Side-chain replacements in an antibody Fv against an Aspergillus ABM domain-containing protein

The target, an ABM domain-containing protein from Aspergillus (possibly a single domain of it): MSSDAIYNIVKLVPKPGKYDEVVEAFAALAKHIETHEPKTQIYFAIRPEGTDELIIVEKYTDAANLKEHALTQEFKNFSRRLAPCLAQPPEMKRSKFLTGFDGRSKI

The starting Fv: VH: EVQLVQSGAEVKKPGASVKVSCKASGYNFIEYDHHWVRQAPGQGLEWIGGIMLLLDARFYRRKFQGRVTMTADTSTSTVYMELSSLRSEDTAVYYCARARNGKNYFDYWGQGTLVTVSS VL: DVQVTQSPSSLSASVGDRVTITCRSSESLLDSDGINRLSWYLHKPGKAPQLLIYEASSRASGVPDRFSGSGSGTDFTLTISSLQPEDFATYYCQQGRKIPWTFGQGTKVEIK

In silico complex, binder last:
């Protein structure tokens, strides 16, 4: 595990009636990242049970990768689409890998 | 030491624009969201909006949408608020304030900038 | 928009008095993580506002322990256990649950 890797945990809280639009916006961005940003190693959203929230888990190779991602037109498009859909600003926790695994090797 | 130092008082005519600066020091600028709150004479506090640098995202109160622009310069650790099409009702003290990324409360505030709109 | 209303609008008190200010929200401020998105500020004319209490009951750094916050859901209280001369000011509650974030109308605490 690279000591330069950056993990982000992001909480999004959509306005009532905007949950599906937030999911759609994220899905479009995630598809772009999967195809065109190979240095971004983890980028998915999950829903905590019993909530109307999203938790996004992100892993970047390093700070340069994160900066490059944040400057893309696709990320800017996502941000513009996202902002009017949220009941509160995103909560973000930048983190370092502590322990465990985030992928499995195949034999 | 955390500081938020705002630009000086401004006198403007109706229809003009004003751009207020807020220079941050003593903390990691990008790890905080920066917001603007105003207080008109004899009134309470009113949240205008905020800028979240990590996502390049801006959140504006609806009544200001279309008249307010918030920007930042990370090289100088400075945030700006520009309010256009000024009216007499925009006369207020404008505060910048910071919140740790994603938080909804303001742990440090600038000294305030008086903007007076009169003919 | 979420409305927050303070009571009283003003009060007169002496040094050493116990002071209680209430804040009522039009909607619950209890978030899905069990945290109430309510904060309290002190504001003196010509000075920057100062954070006193965040998340309903947590004191901000450097705030004396005579200040305490309590409540949940829609009803919240700021208590000053023994009023000091520097505590004569206007106090504001603020909800942070839903944009636009909104402040109470303020409570002015004056010397009797």
């Amino acid at each position: 595990m690279s000591s330069d890797a950056i993990y982000n945990i992001v909480k999004l809280v959509p306005k009532p009636g905007k949950y599906d639009e937030v999911v759609e916006a994220f899905a479009a961005l995630a598809k772009h990242i999967e195809t065109h940003e190979p240095k971004t190693q983890i980028y998915f959203a999950i829903r905590p049970e019993g909530t109307d929230e999203l938790i996004i888990v992100e892993k970047y190779t390093d700070a340069a990768n994160l900066k490059e991602h944040a400057l893309t037109q696709e990320f800017k498009n996502f941000s513009r689409r996202l902002a009017p859909c949220l009941a509160q600003p995103p909560e973000m926790k930048r983190s370092k890998f502590l322990t465990g695994f985030d992928g499995r090797s195949k034999i | 030491e955390v500081q938020l130092v705002q630009s000086g008082a401004e006198v403007k005519k109706p229809g003009a624009s004003v751009k207020v600066s807020c220079k941050a020091s003593g903390y990691n600028f990008i790890e905080y969201d920066h917001h603007w709150v105003r207080q008109a004479p004899g009134q309470g506090l009113e949240w205008i909006g905020g800028i979240m640098l990590l996502l390049d995202a801006r959140f504006y109160r609806r009544k200001f949408q279309g008249r307010v622009t918030m920007t930042a310069d990370t090289s100088t650790s400075t945030v700006y608020m520009e309010l256009s099409s000024l009216r007499s009702e925009d006369t207020a003290v404008y505060y910048c304030a910071r919140a740790r990324n994603g938080k909804n409360y303001f742990d440090y505030w600038g000294q305030g900038t008086l903007v007076t709109v009169s003919s | 928009d979420v409305q927050v209303t303070q009571s009283p609008s003003s009060l007169s008190a002496s040094v050493g008095d116990r002071v209680t200010i209430t804040c009522r929200s039009s909607e619950s401020l209890l978030d899905s993580d069990g945290i109430n998105r309510l904060s309290w500020y002190l504001h003196k004319p010509g000075k920057a506002p100062q954070l006193l209490i965040y998340e309903a009951s947590s004191r901000a750094s450097g705030v004396p322990d005579r200040f305490s916050g309590s409540g949940s859901g829609t009803d919240f209280t700021l208590t000053i256990s023994s009023l000091q001369p520097e505590d004569f000011a206007t106090y504001y509650c603020q909800q942070g649950r839903k944009i636009p974030w909104t402040f109470g109308q303020g409570t002015k605490v004056e010397i009797k």

The site of interest on the target combines helix, loop and strand. The helical part includes Phe75, Phe78, Ser79, Leu82 and Ala83. It leads into a loop of Leu86, Ala87, Gln88, Pro89 and Pro90, and then a strand carrying Glu91, Met92 and Arg94. Val10 and Lys11 on another strand, and Glu53 in a loop, also belong to the site.

Every structure and outcome described here is predicted, and none comes from a binding measurement. Binder residues are marked VH or VL and numbered sequentially along each chain, and unmarked residues belong to the target. Each trial modifies the incumbent, the best design so far, and is compared with it. The first incumbent is the starting Fv, which cannot be placed on the target with confidence.

1. What does asparagine in place of VH Gly102 do? The replacement is computed to be unfavorable, and the starting Fv stays. It adds a polar side chain to CDR-H3 and may restrict the backbone, but neither version has a reliable pose from which to read a cause.

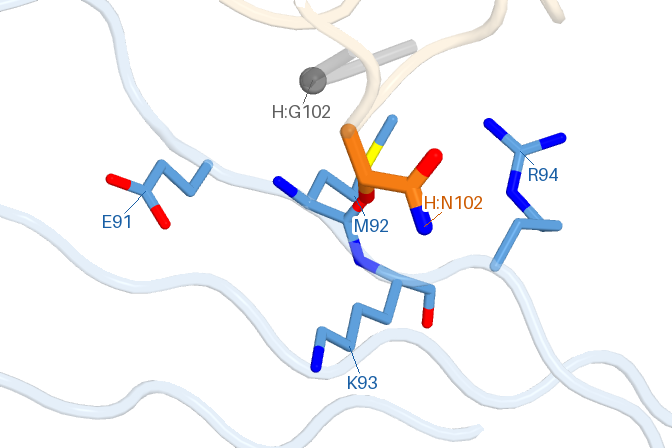
Asparagine (orange) in place of VH Gly102 (gray), with target Glu91, Met92, Lys93 and Arg94 in blue and the old binder laid onto the new pose. Each close-up shows one of several predicted models, with close polar atoms joined by dashes; only those that persist from model to model count as bonds in the text.

2. How does asparagine in place of VL Asp33 fare? It is computed to be unfavorable and is dropped. CDR-L1 loses a negative charge while keeping nearly the same shape, but with both poses uncertain, no contact can account for the result.

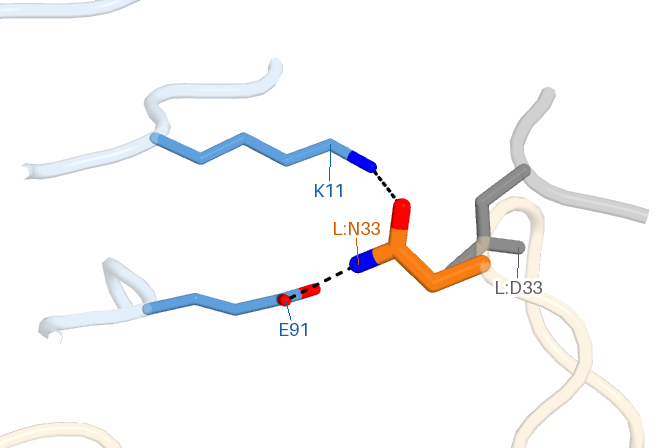
Asparagine in place of VL Asp33, with target Lys11 and Glu91.

3. What follows from tyrosine in place of VH Arg58, together with histidine in place of VL Arg97? The pair is computed to be unfavorable, so both arginines remain. CDR-H2 and CDR-L3 each give up a positive charge. The Fv's placement is still unresolved, and the effects of the two replacements cannot be separated.

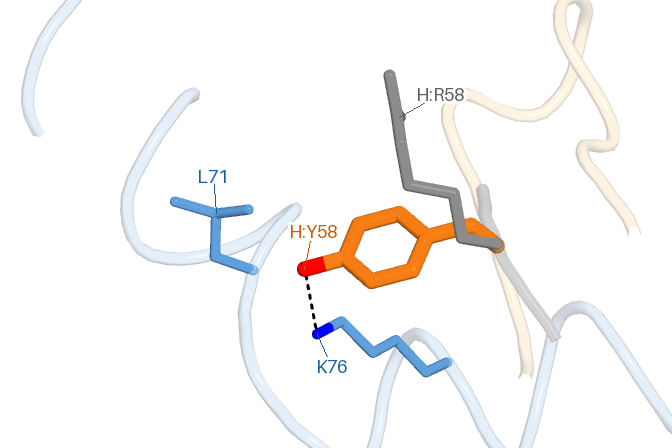
Tyrosine in place of VH Arg58, with target Leu71 and Lys76 and the old binder superposed on the new pose.

4. What about tyrosine in place of VH Asp56? The computed effect is unfavorable, and the incumbent stands. Exchanging a small acid for an aromatic ring in CDR-H2 yields no dependable pose, so the reason stays open.

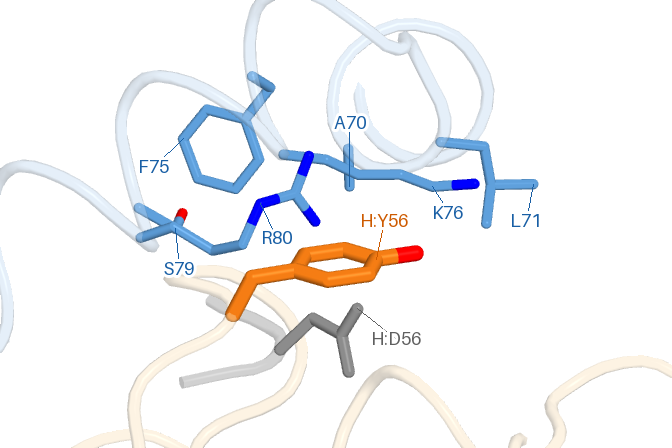
Tyrosine in place of VH Asp56, with target residues including Phe75, Lys76 and Ser79.

5. How does the design respond to aspartate in place of VL Ser32? This replacement is computed to be unfavorable and is set aside. It puts another acid between VL Asp31 and VL Asp33 in CDR-L1. Crowded negative charge may be a liability, though the poses are too uncertain to show it.

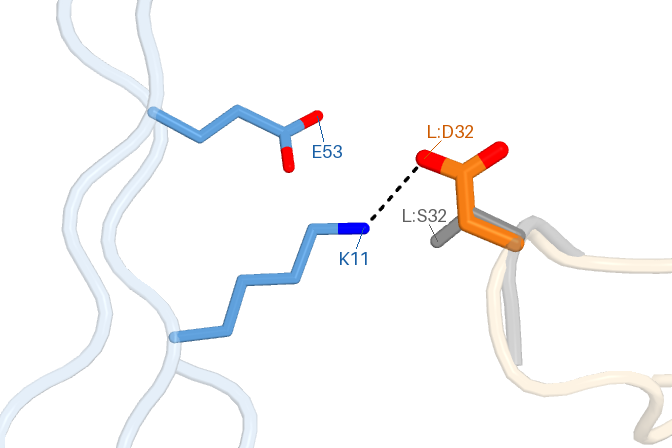
Aspartate in place of VL Ser32, with target Lys11 and Glu53 and the old binder superposed on the new pose.

6. What happens with leucine in place of VH Asp33? It is computed to be strongly favorable and gives a new incumbent. The Fv now takes a well-defined position, with this CDR-H1 leucine resting against Pro89. A proline ring offers a nonpolar surface and no hydrogen-bond donor, so the likely explanation is that leucine can be buried there, whereas aspartate would shed its water without finding a partner.

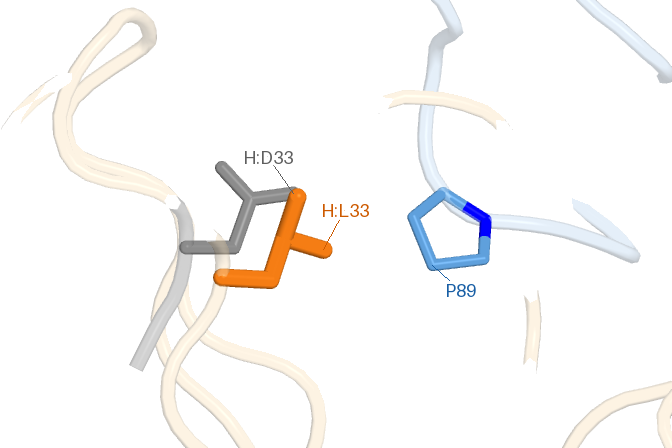
Leucine in place of VH Asp33, with target Pro89.

7. What does leucine in place of VH Ala57 change? The replacement is computed to be favorable and is carried forward. In CDR-H2, alanine only grazes Ser79, while leucine lies against Ser79, Leu82, Ala83 and Pro90. Nearby, VH Phe59 gains contact with Leu86. The longer side chain appears to fill a largely nonpolar space between the target's helix and loop.

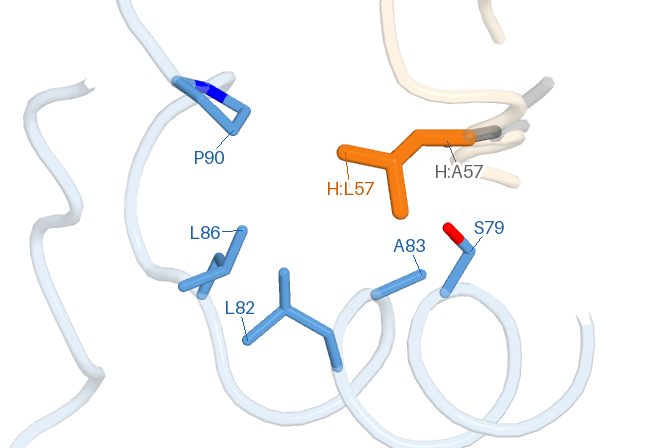
Leucine in place of VH Ala57, with target Ser79, Leu82, Ala83, Leu86 and Pro90.

8. How does methionine in place of VH Leu55 compare? It is computed to be about neutral, so the incumbent keeps leucine. Both CDR-H2 residues touch Pro90 and Met92 and form a backbone hydrogen bond to Ser79. Methionine also reaches Val10, and VH Asn101 comes against Glu91, but these added contacts bring no clear advantage.

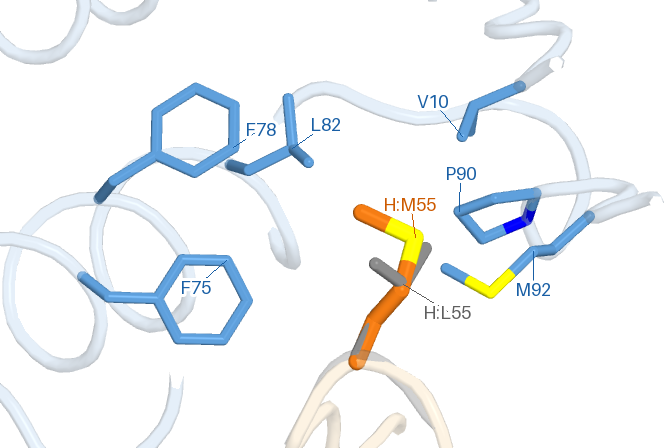
Methionine in place of VH Leu55, with target residues including Val10, Pro90 and Met92.

9. What is the effect of serine in place of VH Ala99? The computed result is essentially neutral, and alanine stays. Neither residue at this CDR-H3 position keeps in contact with the target, which probably explains why an added hydroxyl matters so little.

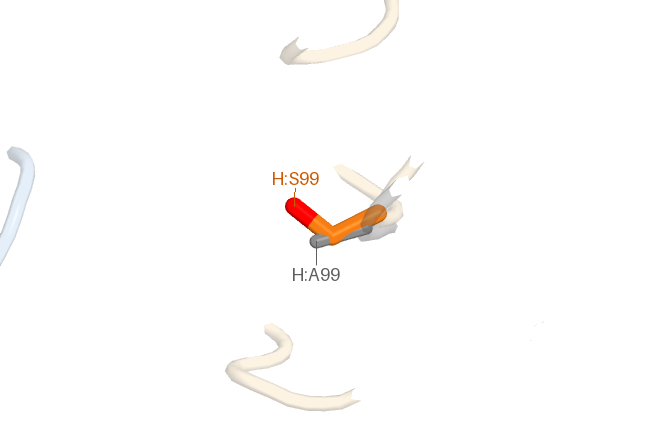
Serine in place of VH Ala99, with no target residue near enough to be drawn.

10. What comes of isoleucine in place of VH Leu54, along with tyrosine in place of VH Phe59? Together they are computed to be unfavorable, and neither is kept. Isoleucine preserves the contact with Met92. Tyrosine still meets Ala83 and Pro89 but loses Leu86, and VH Leu57 parts from Leu82. The hydroxyl may unsettle this nonpolar cluster, or the branching of isoleucine may shift CDR-H2; the trial cannot tell these apart.

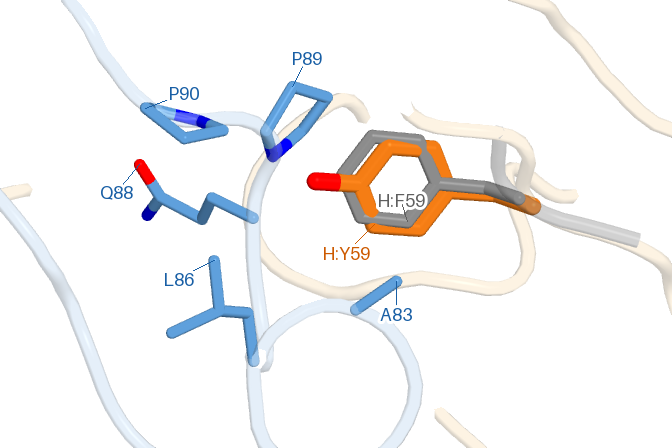
Tyrosine in place of VH Phe59, with target residues including Ala83, Leu86 and Pro89.

11. How does tryptophan in place of VH Leu57 fare? It is computed to be strongly unfavorable, leaving leucine in the incumbent. Tryptophan hydrogen-bonds to Ser79 and still touches Ser79, Leu82 and Pro90, exchanging Ala83 for Leu86. However, VH Leu55 loses its backbone hydrogen bond to Ser79, and VH Phe59 loses Leu86. The large ring seems to fit at its neighbors' expense, which suggests a space too big for alanine to fill and too tight for tryptophan.

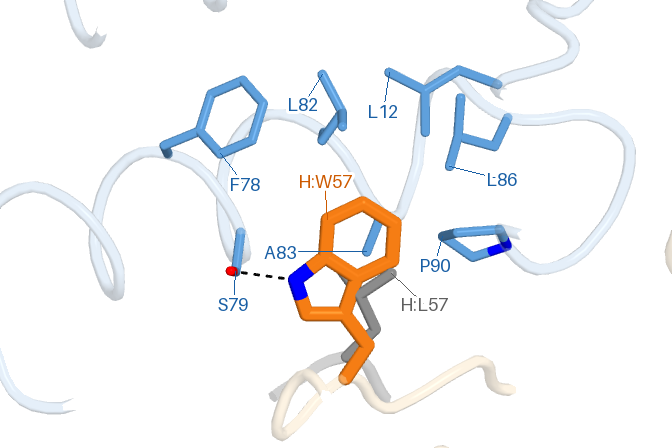
Tryptophan in place of VH Leu57, with target residues including Ser79, Leu82, Leu86 and Pro90.

12. What results from methionine in place of VH Leu55, combined with leucine in place of VL Ile99? The combination is computed to be favorable, and both enter the incumbent. Methionine again adds Val10 to the contacts at its position. In CDR-L3, leucine does what isoleucine does, lying along Ala87, Gln88 and Pro89 with a backbone-to-backbone hydrogen bond to Ala87. Since methionine alone is neutral in trial 8, the leucine appears to matter, either by itself or in concert with it. Its unchanged contacts do not reveal why.

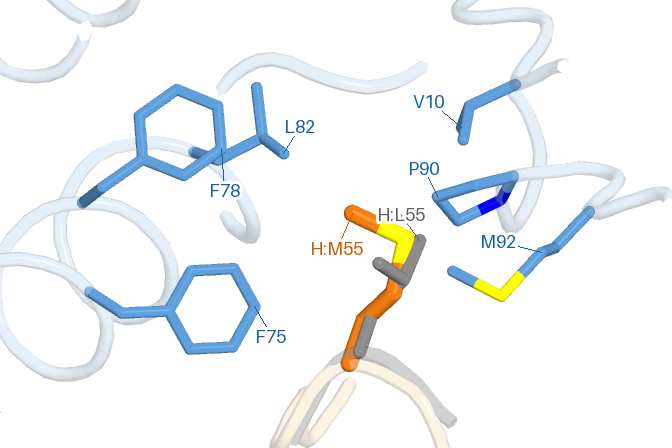
Methionine in place of VH Leu55, with target Val10, Phe75, Phe78, Leu82, Pro90 and Met92.

13. What does glycine in place of VH Phe59 do? The effect is computed to be strongly unfavorable, and phenylalanine is retained. Its ring covers Ala83, Leu86 and Pro89, whereas glycine makes no lasting contact. Losing this nonpolar bridge between helix and loop is the probable cost, and glycine may also loosen CDR-H2.

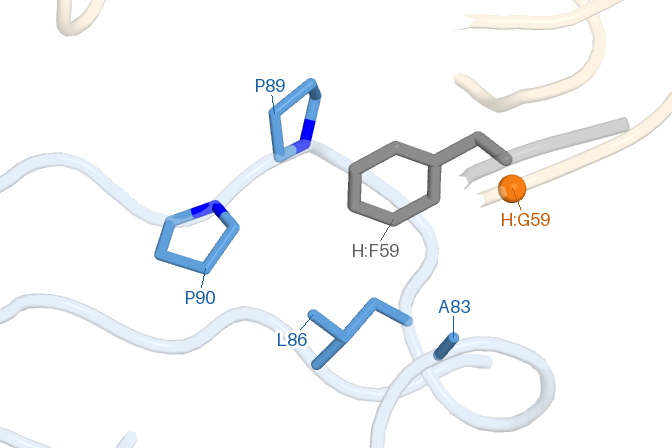
Glycine in place of VH Phe59, with target Ala83, Leu86, Pro89 and Pro90.

14. What about tyrosine in place of VL Trp101? This is computed to be roughly neutral, and the incumbent is unchanged. The CDR-L3 tryptophan leans on Gln88 and Pro89, and tyrosine on Pro89 alone. A smaller aromatic ring seems sufficient, perhaps because the proline is the more important partner.

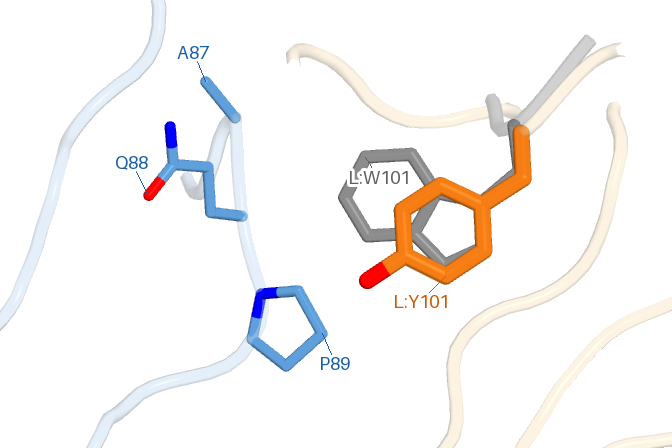
Tyrosine in place of VL Trp101, with target Ala87, Gln88 and Pro89.

15. How does the design respond to aspartate in place of VL Leu99? The replacement is computed to be strongly unfavorable and is discarded. The backbone hydrogen bond to Ala87 and the packing along Ala87, Gln88 and Pro89 give way to a faint touch on Ala87. Farther off, VH Met55 loses Val10, VH Phe59 loses Ala83, and VL Asp31 loses its hydrogen bond to Gln88. A charge that resists burial against this loop plausibly disturbs the seating of both chains.

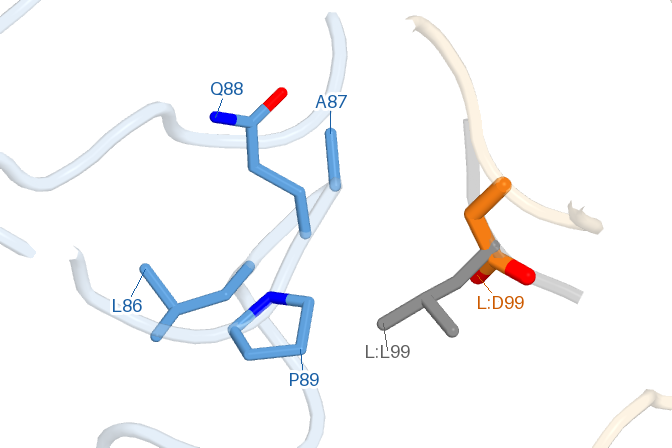
Aspartate in place of VL Leu99, with target Leu86, Ala87, Gln88 and Pro89.

16. What happens with histidine in place of VL Arg97, this time alone? It is computed to be about neutral, so arginine stays. Either residue hydrogen-bonds to Gln88 through its backbone, which may explain the tolerance. VH Asn104 gains a hydrogen bond to Gln88, and VL Asp31 no longer sits close to the like-charged Glu53, without net benefit. The incumbent has changed since trial 3, so this does not settle which replacement is responsible there.

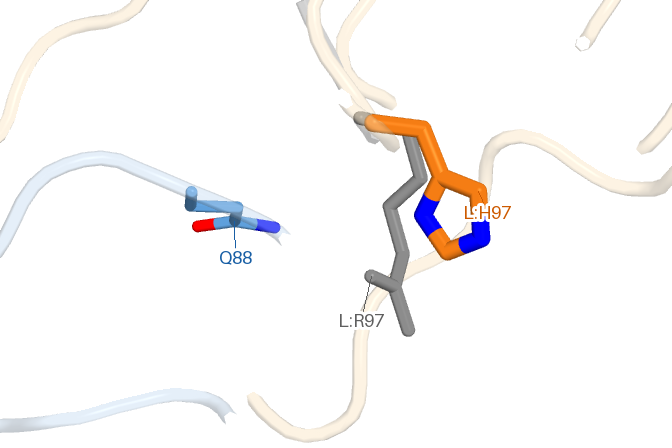
Histidine in place of VL Arg97, with target Gln88.

17. What does tyrosine in place of VL Ser32 change? The computed outcome is close to neutral, and serine remains. Serine hydrogen-bonds to Glu53. Tyrosine instead spreads over Thr51, Asp52 and Glu53 and hydrogen-bonds to the backbone and side chain of Asp52, while VH Asn104 gains a bond to Gln88. On such a polar patch, new bonds may do little more than repay the cost of displacing water.

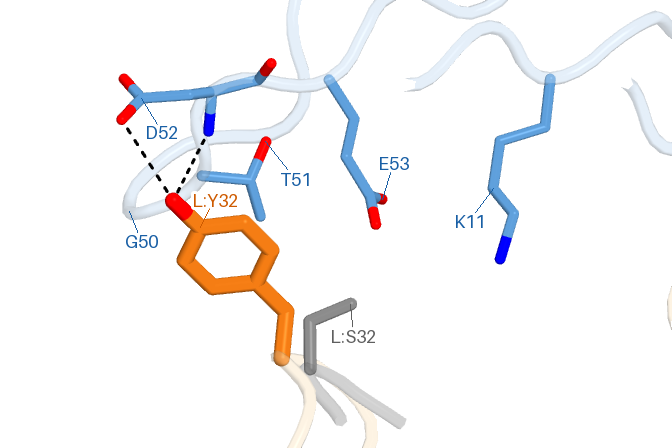
Tyrosine in place of VL Ser32, with target residues including Thr51, Asp52 and Glu53.

18. What follows from asparagine in place of VH Met52, together with phenylalanine in place of VL Trp101? The pair is computed to be unfavorable and is not adopted. In CDR-H2, methionine sits against Pro90, which asparagine scarcely reaches, although VH Phe59 picks up contact there. The new VL phenylalanine keeps Pro89 and loses Gln88, as tyrosine does without penalty in trial 14. That points toward the shorter, polar asparagine as the cause, but neither replacement is tested alone.

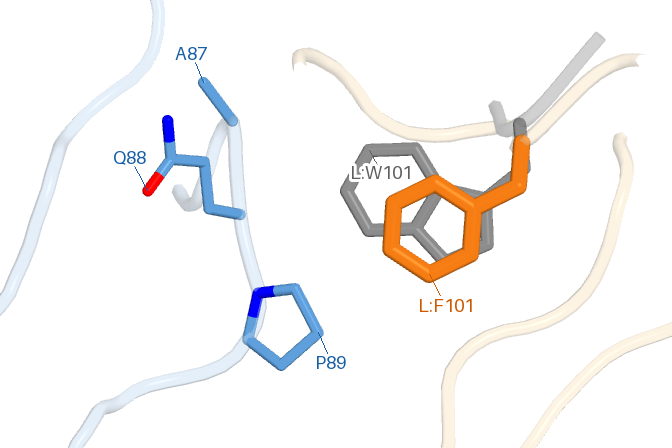
Phenylalanine in place of VL Trp101, with target Ala87, Gln88 and Pro89.

The best design overall is the incumbent from trial 12: VH: EVQLVQSGAEVKKPGASVKVSCKASGYNFIEYLHHWVRQAPGQGLEWIGGIMLLMDLRFYRRKFQGRVTMTADTSTSTVYMELSSLRSEDTAVYYCARARNGKNYFDYWGQGTLVTVSS VL: DVQVTQSPSSLSASVGDRVTITCRSSESLLDSDGINRLSWYLHKPGKAPQLLIYEASSRASGVPDRFSGSGSGTDFTLTISSLQPEDFATYYCQQGRKLPWTFGQGTKVEIK

It carries leucine in place of VH Asp33, methionine in place of VH Leu55, leucine in place of VH Ala57 and leucine in place of VL Ile99. Relative to the starting Fv, this set is computed to be strongly favorable, and the interface is predicted with confidence.

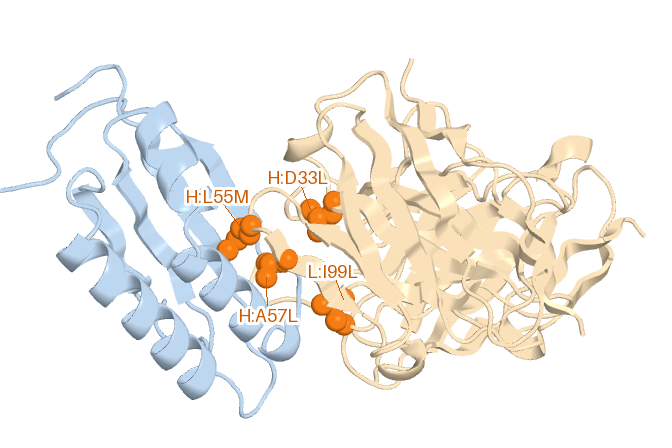
The whole final complex, with the target pale blue, the binder pale orange and the side chains that differ from the start as orange spheres.

The predictions favor a binder that covers the target's loop from Leu86 to Pro90, and the helix beside it, with nonpolar side chains. Around Pro89, they favor leucine at VH 33, phenylalanine at VH 59, an aliphatic residue at VL 99 and an aromatic ring at VL 101, where tryptophan and tyrosine serve about equally. Between helix and loop, VH 57 does best with the intermediate size of leucine. VH Met52, VH Leu54 and VH Met55 extend the cover across Pro90, Met92 and Val10, though methionine at VH 55 is part of a gain only alongside VL Leu99.

Hydrogen bonds involving backbone accompany this packing, linking VH Met55 to Ser79, VH Asn101 to Met92, VL Arg97 to Gln88 and VL Leu99 to Ala87. Extra polar contacts near Asp52 and Glu53 bring no clear predicted gain. The replacements that the predictions most clearly advise against are those that disturb the nonpolar core: an acid at VH 33 or VL 99, a ring as bulky as tryptophan at VH 57, or removal of the ring at VH 59.